Side-chain replacements in a nanobody designed against YbaQ

The target is YbaQ, a putative bacterial transcriptional regulator of the helix-turn-helix type. Its site combines hydrophobic and polar side chains from helices and adjoining loops.

Target sequence: MTIKRDDIDKRKVDFSDVRSGRRLPPVHPGEILRDEFLTPMGISVYELANAIKVPRSRTNDIVLGRRAITTDTAMRLGRYFGVSPEFWINLQARYDLDVADRTVRRRIEQEVAPRAA

Starting nanobody: EVQLVESGGGLVQPGGSLRLSCAASGRTRGLLMMAWYRQAPGKGRELVAGIDLGGITNYADSVKGRFTISRDNAKNTLYLQMNSLRPEDTAVYYCVASSSLEALANPDKESAYPYWGQGTLVTVSS

Backbone model:
């Protein structure tokens, strides 16, 4: 059953140009780590895992987009690469919200009403 | 390659507001840092504000509390909301971007930004 236009919020969706279906897939922070840090710097997953003292399998899962970057890992990556831990934490949070928006938003909106002002 | 196109400049009275936009196109996914630089007549270029891919911002002291930088990573667009404009804010404003860690570590290092827009003129005068 496809009720395409279930009017999640008509006012938000009235900008059809904005919602044109050109929405980019959610970007896992592990993709940024792999493509913008590791690959350009010639650092292997094995090298990274050793440097930040995180098990290789966990590090590999992050790089493949299968595992979240925890606060602990964000701090280790921040120390190693010289960026703030918040860089990684914020990318993870944005990813989590983007995924949730596509999977659980409708259910949550059905279950929870806004608080009356 | 990345192309940056600014818009939103113009003439405004002191105390007024403007919002600059910068559309990025090309290989934009790896733009770790985006920023606004400005160049007043006869002066060098200076950092106004920067924002990284994680949303962490920095501002020149002269604009803190008056300007707000933001970016929409899904639309590849950078914004600068400029409030309480002063004549000394008169300049050409440039959108800049970098995919390097150098720009993340040193947002005010002009040479860390390989991509520059053409600039948009902001004139603040009575």
């Amino acid at each position: 059953m496809t009720i395409k236009r279930d009017d999640i919020d008509k006012r938000k969706v009235d900008f059809s140009d904005v919602r044109s279906g050109r929405r980019l897939p959610p970007v896992h922070p592990g993709e940024i780590l792999r493509d913008e840090f590791l690959t350009p710097m010639g650092i292997s997953v094995y090298e990274l895992a050793n440097a930040i003292k995180v098990p290789r399998s966990r590090t590999n899962d992050i790089v493949l987009g299968r595992r979240a970057i925890t606060t602990d890992t964000a701090m280790r990556l921040g120390r190693y690469f010289g960026v703030s831990p918040e860089f990684w934490i914020n990318l993870q949070a944005r990813y989590d919200l983007d995924v949730a928006d596509r999977t659980v938003r409708r259910r949550i909106e059905q279950e929870v009403a806004p608080r009356a002002a | 390659e990345v192309q940056l196109v600014e818009s939103g400049g113009g003439l405004v009275q002191p105390g007024g507001s403007l919002r600059l936009s910068c559309a990025a196109s090309g290989r934009t996914r790896g733009l770790l840092m985006m920023a606004w630089y400005r160049q007043a007549p006869g002066k060098g270029r200076e950092l106004v504000a920067g924002i990284d891919l994680g949303g962490i911002t920095n501002y020149a002291d002269s604009v803190k509390g008056r300007f707000t930088i933001s970016r929409d990573n899904a639309k590849n667009t950078l914004y600068l909301q400029m409030n309480s404009l002063r004549p000394e804010d008169t300049a050409v404003y440039y959108c800049v971007a970098s995919s390097s860690l150098e720009a993340l570590a040193n947002p005010d290092k002009e040479s860390a930004y390989p991509y520059w827009g053409q600039g948009t003129l902001v004139t603040v005068s009575s």

On the target, helices supply Glu31, Ile32, Glu36, Phe37, Met41, Phe81, Glu86, Phe87, Asn90, Leu91 and Arg94, while loops supply Leu24 to Val27 and Gly82 to Ser84. Numbering runs sequentially along each chain, with no antibody scheme. Every structure and every effect on binding here is a model's judgment, computed rather than measured. Each mutant is built on and compared with the baseline, the best design so far.

What does I56S, in the nanobody's CDR2, do?

Prediction: It ranks about level with the start, which remains the baseline. Ile56 lies against the target's Glu86 and Phe87, whereas serine hydrogen-bonds to its Asn90. The pose shifts and the binder's Gly54 loses its own bond to Asn90, so gains and losses may cancel.

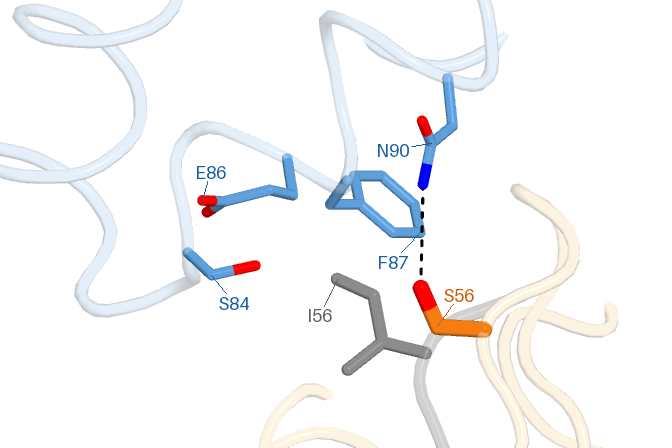
I56S near target Glu86, Phe87 and Asn90, with the old side chain gray, the new one orange and target residues blue. Throughout, dashed lines are the polar contacts of just the one model drawn; the text follows the consensus of the predictions, so the two can differ.

How do L104M and A105I fare together in CDR3?

Prediction: The mutant is predicted to bind better and becomes the baseline. Met104 keeps leucine's contacts with target Val83 and Phe87, and Ile105 grazes target Phe81 and Gly82, where alanine had no lasting contact. The pose shifts, and the binder's Ile56 leaves Phe87. Hydrophobic fit may improve, but neither replacement can be credited alone.

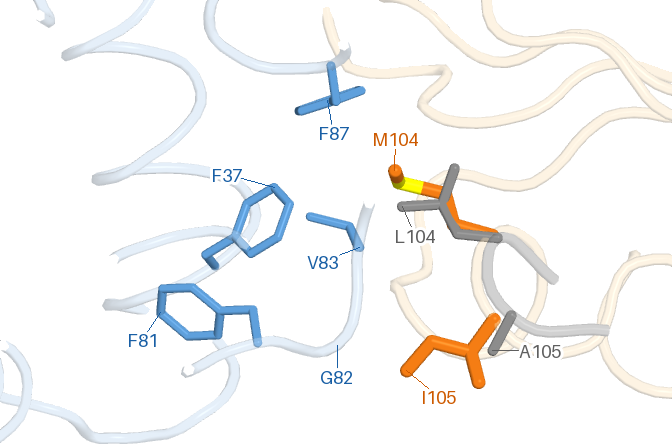
L104M and A105I beside target Phe81, Gly82, Val83 and Phe87.

What follows from R29Q in CDR1 with G54Y in CDR2?

Prediction: By the model, binding is far less likely, and the pair is dropped. Arg29 forms salt bridges with target Glu31 and Asp35, despite the like charge of target Arg34 nearby, and Gly54's backbone bonds to target Asn90. The mutant cannot be placed reliably; lost charge, added bulk or both could be responsible.

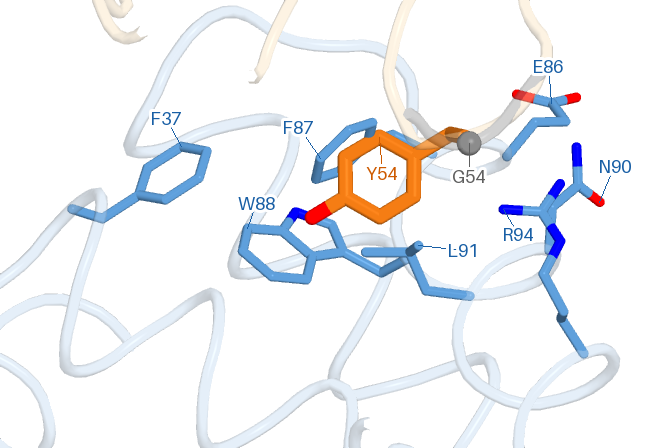
G54Y laid onto the earlier pose, near target Phe87, Asn90 and Leu91.

What is the effect of L101P in CDR3?

Prediction: This mutant is predicted to bind more tightly, so Pro101 joins Met104 and Ile105 in the baseline. Leucine touches target Phe37, Met41 and Phe81, and proline keeps the first two. Its ring may steady the loop while fitting the hydrophobic patch. The binder's Arg29 also gains a hydrogen bond to the backbone of target Pro25.

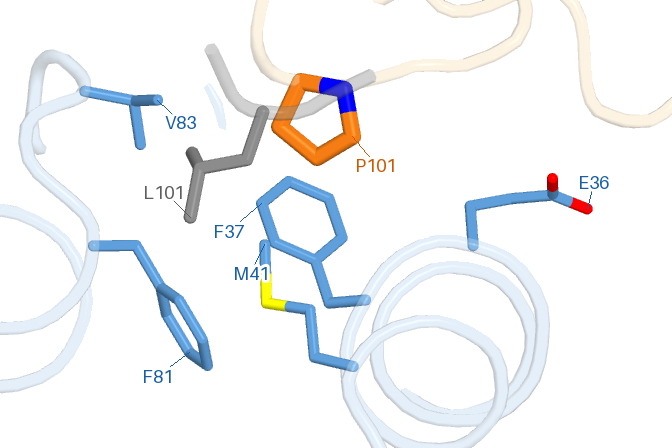
L101P beside target Phe37, Met41 and Phe81.

How does P101M compare at the same position?

Prediction: It ranks far lower, and proline stays. Methionine reaches target Phe81 as well as Phe37 and Met41, but the pose shifts. The extra contact probably cannot make up for losing proline's compact shape or backbone restraint.

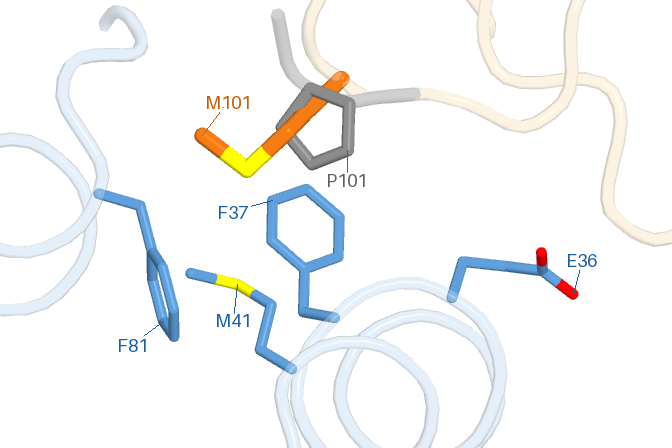
P101M beside target Phe37, Met41 and Phe81.

What happens with S99K in CDR3?

Prediction: Computed binding is essentially unchanged, and serine is kept. Either side chain only brushes target Glu36, so the added charge yields no salt bridge. The binder's Arg29 loses its contacts with target Pro25 and Val27 at no evident cost.

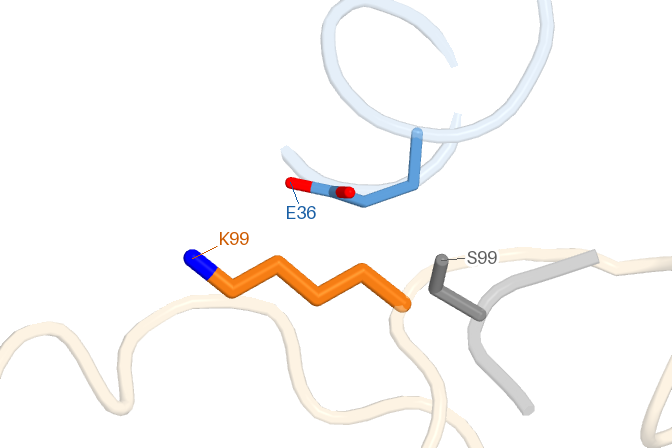
S99K next to target Glu36.

What does R29K do in CDR1?

Prediction: The two designs rank about equally, and arginine remains. Lysine preserves the salt bridge to target Glu31 but gives up the hydrogen bond to Pro25 and the packing against Val27 and Glu31. This suggests that arginine's extra contacts add little as long as the charge is retained.

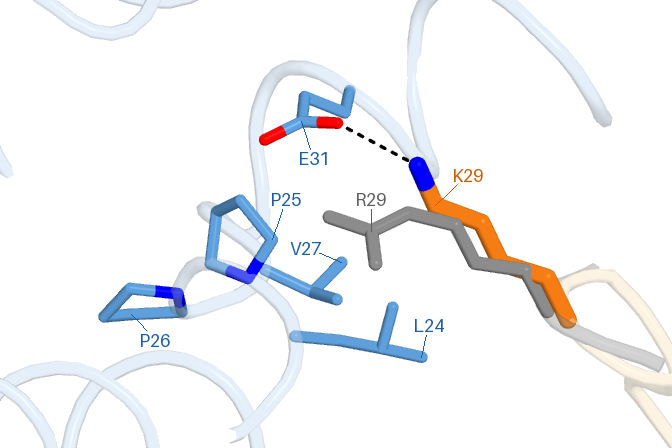
R29K near target Pro25, Val27 and Glu31.

How does the nanobody respond to L32W in CDR1 with M104F in CDR3?

Prediction: The pair is computed to be strongly unfavorable and is set aside. Leu32 rests on target Glu36 and Phe37, and Met104 on target Val83 and Phe87. With both enlarged, no dependable pose emerges. One or both rigid rings may be too bulky for these surfaces.

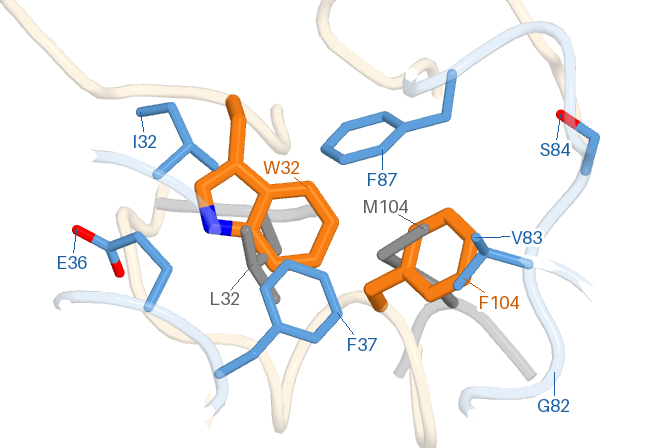
L32W and M104F among target Glu36, Phe37, Val83 and Phe87.

What comes of I56R in CDR2?

Prediction: The mutant is predicted to bind more weakly, so isoleucine stays. Arginine turns a packing contact with target Glu86 into a salt bridge, but the binder's Leu53 loses touch with target Phe87. An ion pair must compete with water and may not repay the lost hydrophobic contact.

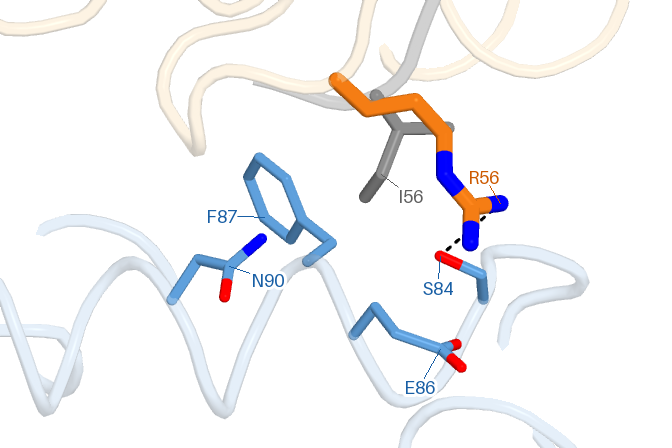
I56R near target Glu86 and Phe87.

What if CDR2 takes both D52E and G54F?

Prediction: The model finds this mutant much less likely to bind, and the baseline holds. Asp52 sits against target Phe87 and Gly54 bonds to target Asn90, but the mutant has no trustworthy placement for comparison. Both side chains grow, so crowding is plausible.

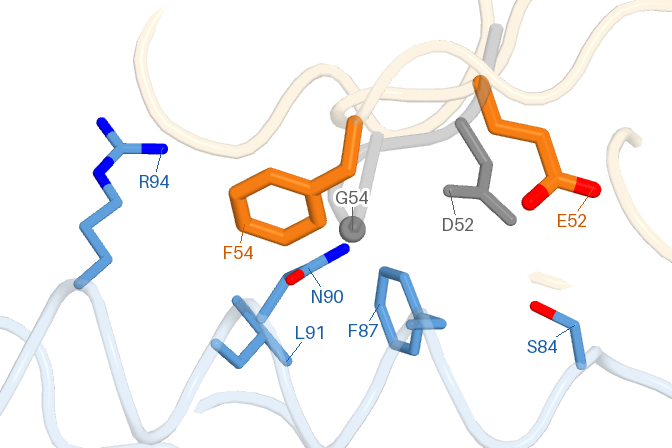
G54F and D52E near target Phe87, Asn90 and Leu91.

Where does a mutant with M104A and E110D, both in CDR3, rank?

Prediction: It ranks far below the baseline and is discarded. Methionine covers target Val83 and Phe87, while alanine hardly reaches Val83. The pose shifts and the binder's Leu53 also leaves Phe87. Position 110 has no regular target contact in either form, making lost packing at 104 the likelier cause, though it is not isolated.

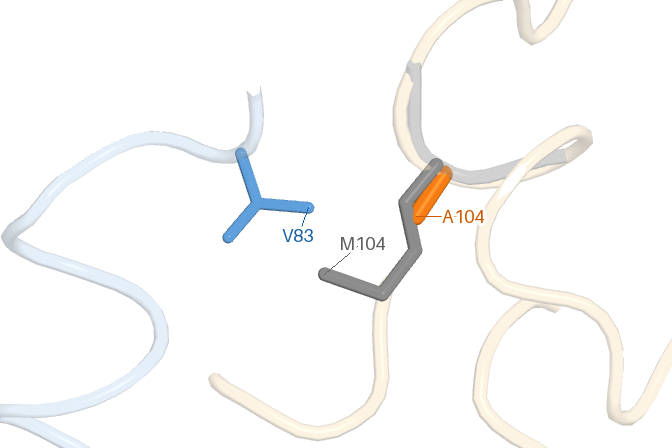
M104A beside target Val83, with the old binder laid onto the new pose.

What do L32S in CDR1 and D52Y in CDR2 do together?

Prediction: The mutant is predicted to bind worse, and neither replacement is kept. Serine gives up leucine's contacts with target Glu36 and Phe37. The nanobody docks differently, with Tyr52 against target Ile32 and Glu36, whereas Asp52 met Phe87. The new packing apparently falls short of the old.

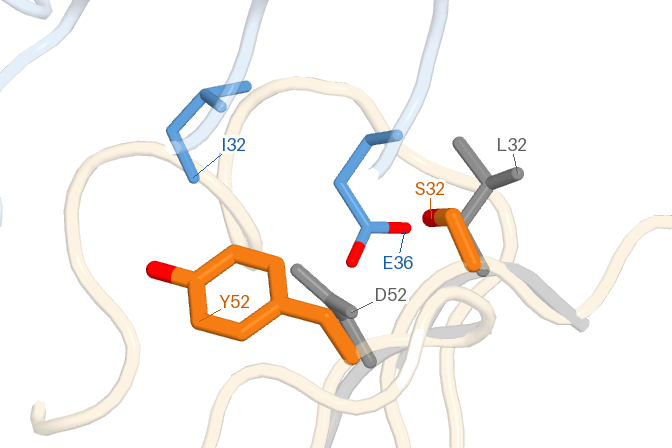
L32S and D52Y near target Ile32 and Glu36, with the old binder laid onto the new pose.

How does G54R fare in CDR2?

Prediction: Binding becomes far less likely, by the model, and glycine stays. Gly54's backbone bonds to target Asn90, whereas the arginine mutant finds no convincing pose. That close approach may leave no room for a long side chain, or the loop may need backbone angles that favor glycine.

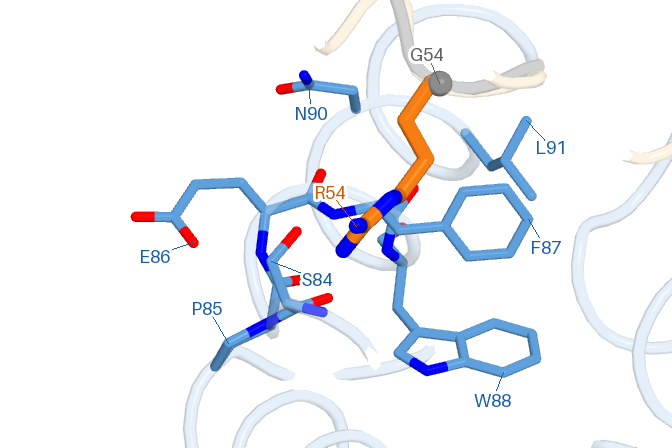
G54R laid onto the earlier pose, near target Glu86, Phe87 and Asn90.

What is the result of R29I in CDR1 with P101I in CDR3?

Prediction: The combination is computed to be highly unfavorable and is not carried forward. Arg29 engages target Pro25, Val27 and Glu31, and Pro101 meets target Phe37 and Met41, but the mutant's placement is uncertain. It removes both a charge and a loop restraint, and their effects cannot be separated.

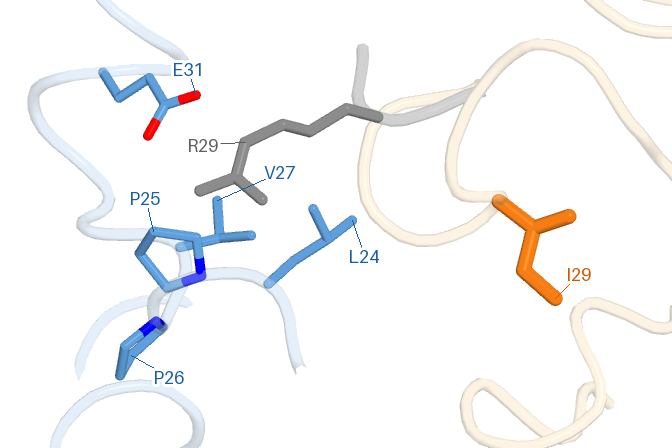
R29I laid onto the earlier pose, near target Pro25, Val27 and Glu31.

What about S99G with M104I in CDR3?

Prediction: This mutant ranks lower, leaving the baseline in place. Gly99 still skims target Glu36, and Ile104 still meets target Val83 and Phe87. The binder's Arg29 loses its bond to target Pro25, but S99K tolerates that loss, so the contacts do not explain the result.

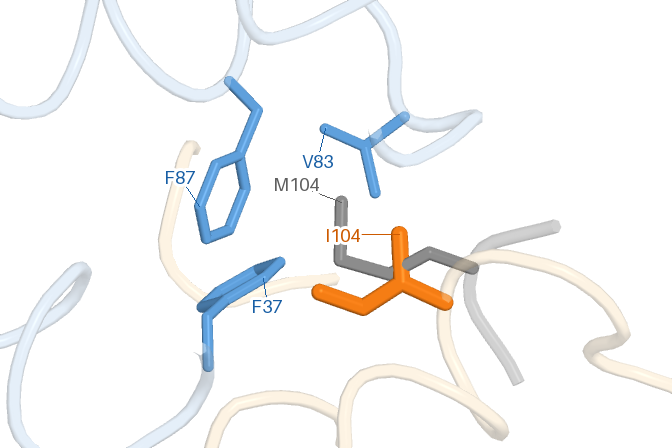
M104I beside target Phe37, Val83 and Phe87.

What does G54F do on its own?

Prediction: The mutant is predicted to bind far worse, and glycine is retained. No reliable pose replaces the one in which Gly54 bonds to target Asn90. Phenylalanine thus suffices for a large drop without D52E, consistent with a position that has little room.

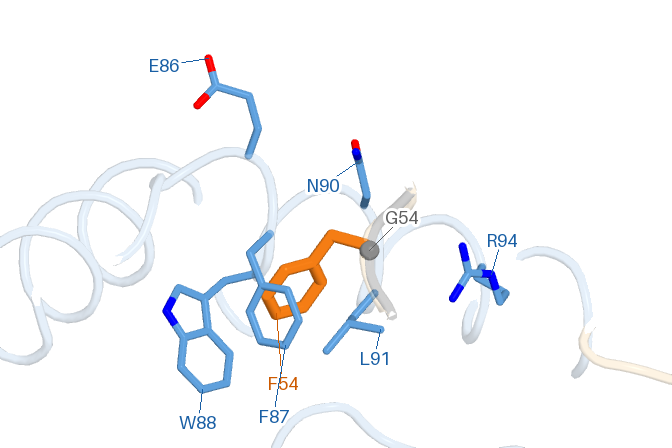
G54F laid onto the earlier pose, near target Phe87, Asn90 and Leu91.

How do I56L in CDR2 and S99T in CDR3 compare with the baseline?

Prediction: The pair is computed to be roughly neutral and is not adopted. In a shifted pose, Leu56 touches target Phe87 in addition to Glu86, while Thr99, like serine, only grazes target Glu36. Both replacements are conservative, which may explain the tolerance.

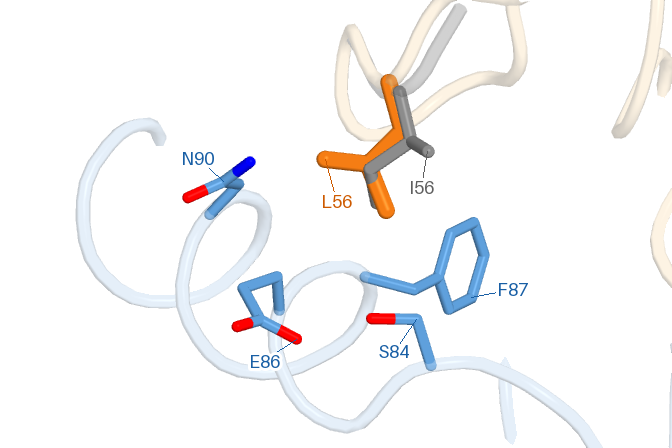
I56L near target Glu86 and Phe87.

The best design overall carries L101P, L104M and A105I. It is predicted to bind far better than the start, with moderate confidence in the modelled interface.

Final nanobody: EVQLVESGGGLVQPGGSLRLSCAASGRTRGLLMMAWYRQAPGKGRELVAGIDLGGITNYADSVKGRFTISRDNAKNTLYLQMNSLRPEDTAVYYCVASSSPEAMINPDKESAYPYWGQGTLVTVSS

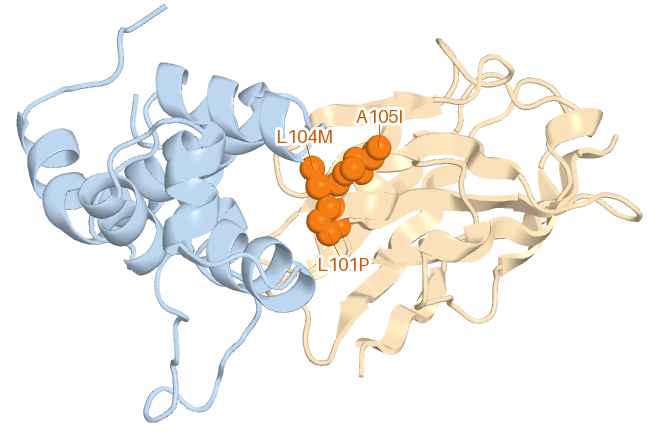
The final complex, with the target pale blue, the binder pale orange and the side chains that differ from the start as orange spheres.

The predictions favor a binder that covers the hydrophobic surface around the target's Phe37 and Phe87 with moderately sized side chains. In CDR3, that means proline at 101 against target Phe37 and Met41, and methionine at 104 against target Val83 and Phe87, accompanied by isoleucine at 105. In CDR1, Leu32 covers target Glu36 and Phe37, and either arginine or lysine at 29 pairs with target Glu31.

In CDR2, they favor glycine at 54, its backbone bonded to target Asn90. Asp52 lies against target Phe87, and Leu53 contacts target Ile32, Phe87 and Leu91, with a backbone hydrogen bond to Arg94. Support for some positions is indirect, since binder residues 32, 52, 104 and 105 change only in pairs and 53 never changes. Positions 56 and 99 are more permissive.

The predictions argue against bulky side chains at binder position 54, methionine at 101 and arginine at 56, and, from paired replacements, against greatly shrinking 32 or 104 or making them aromatic. They favor preserving the fit of the loops over adding contacts at its expense.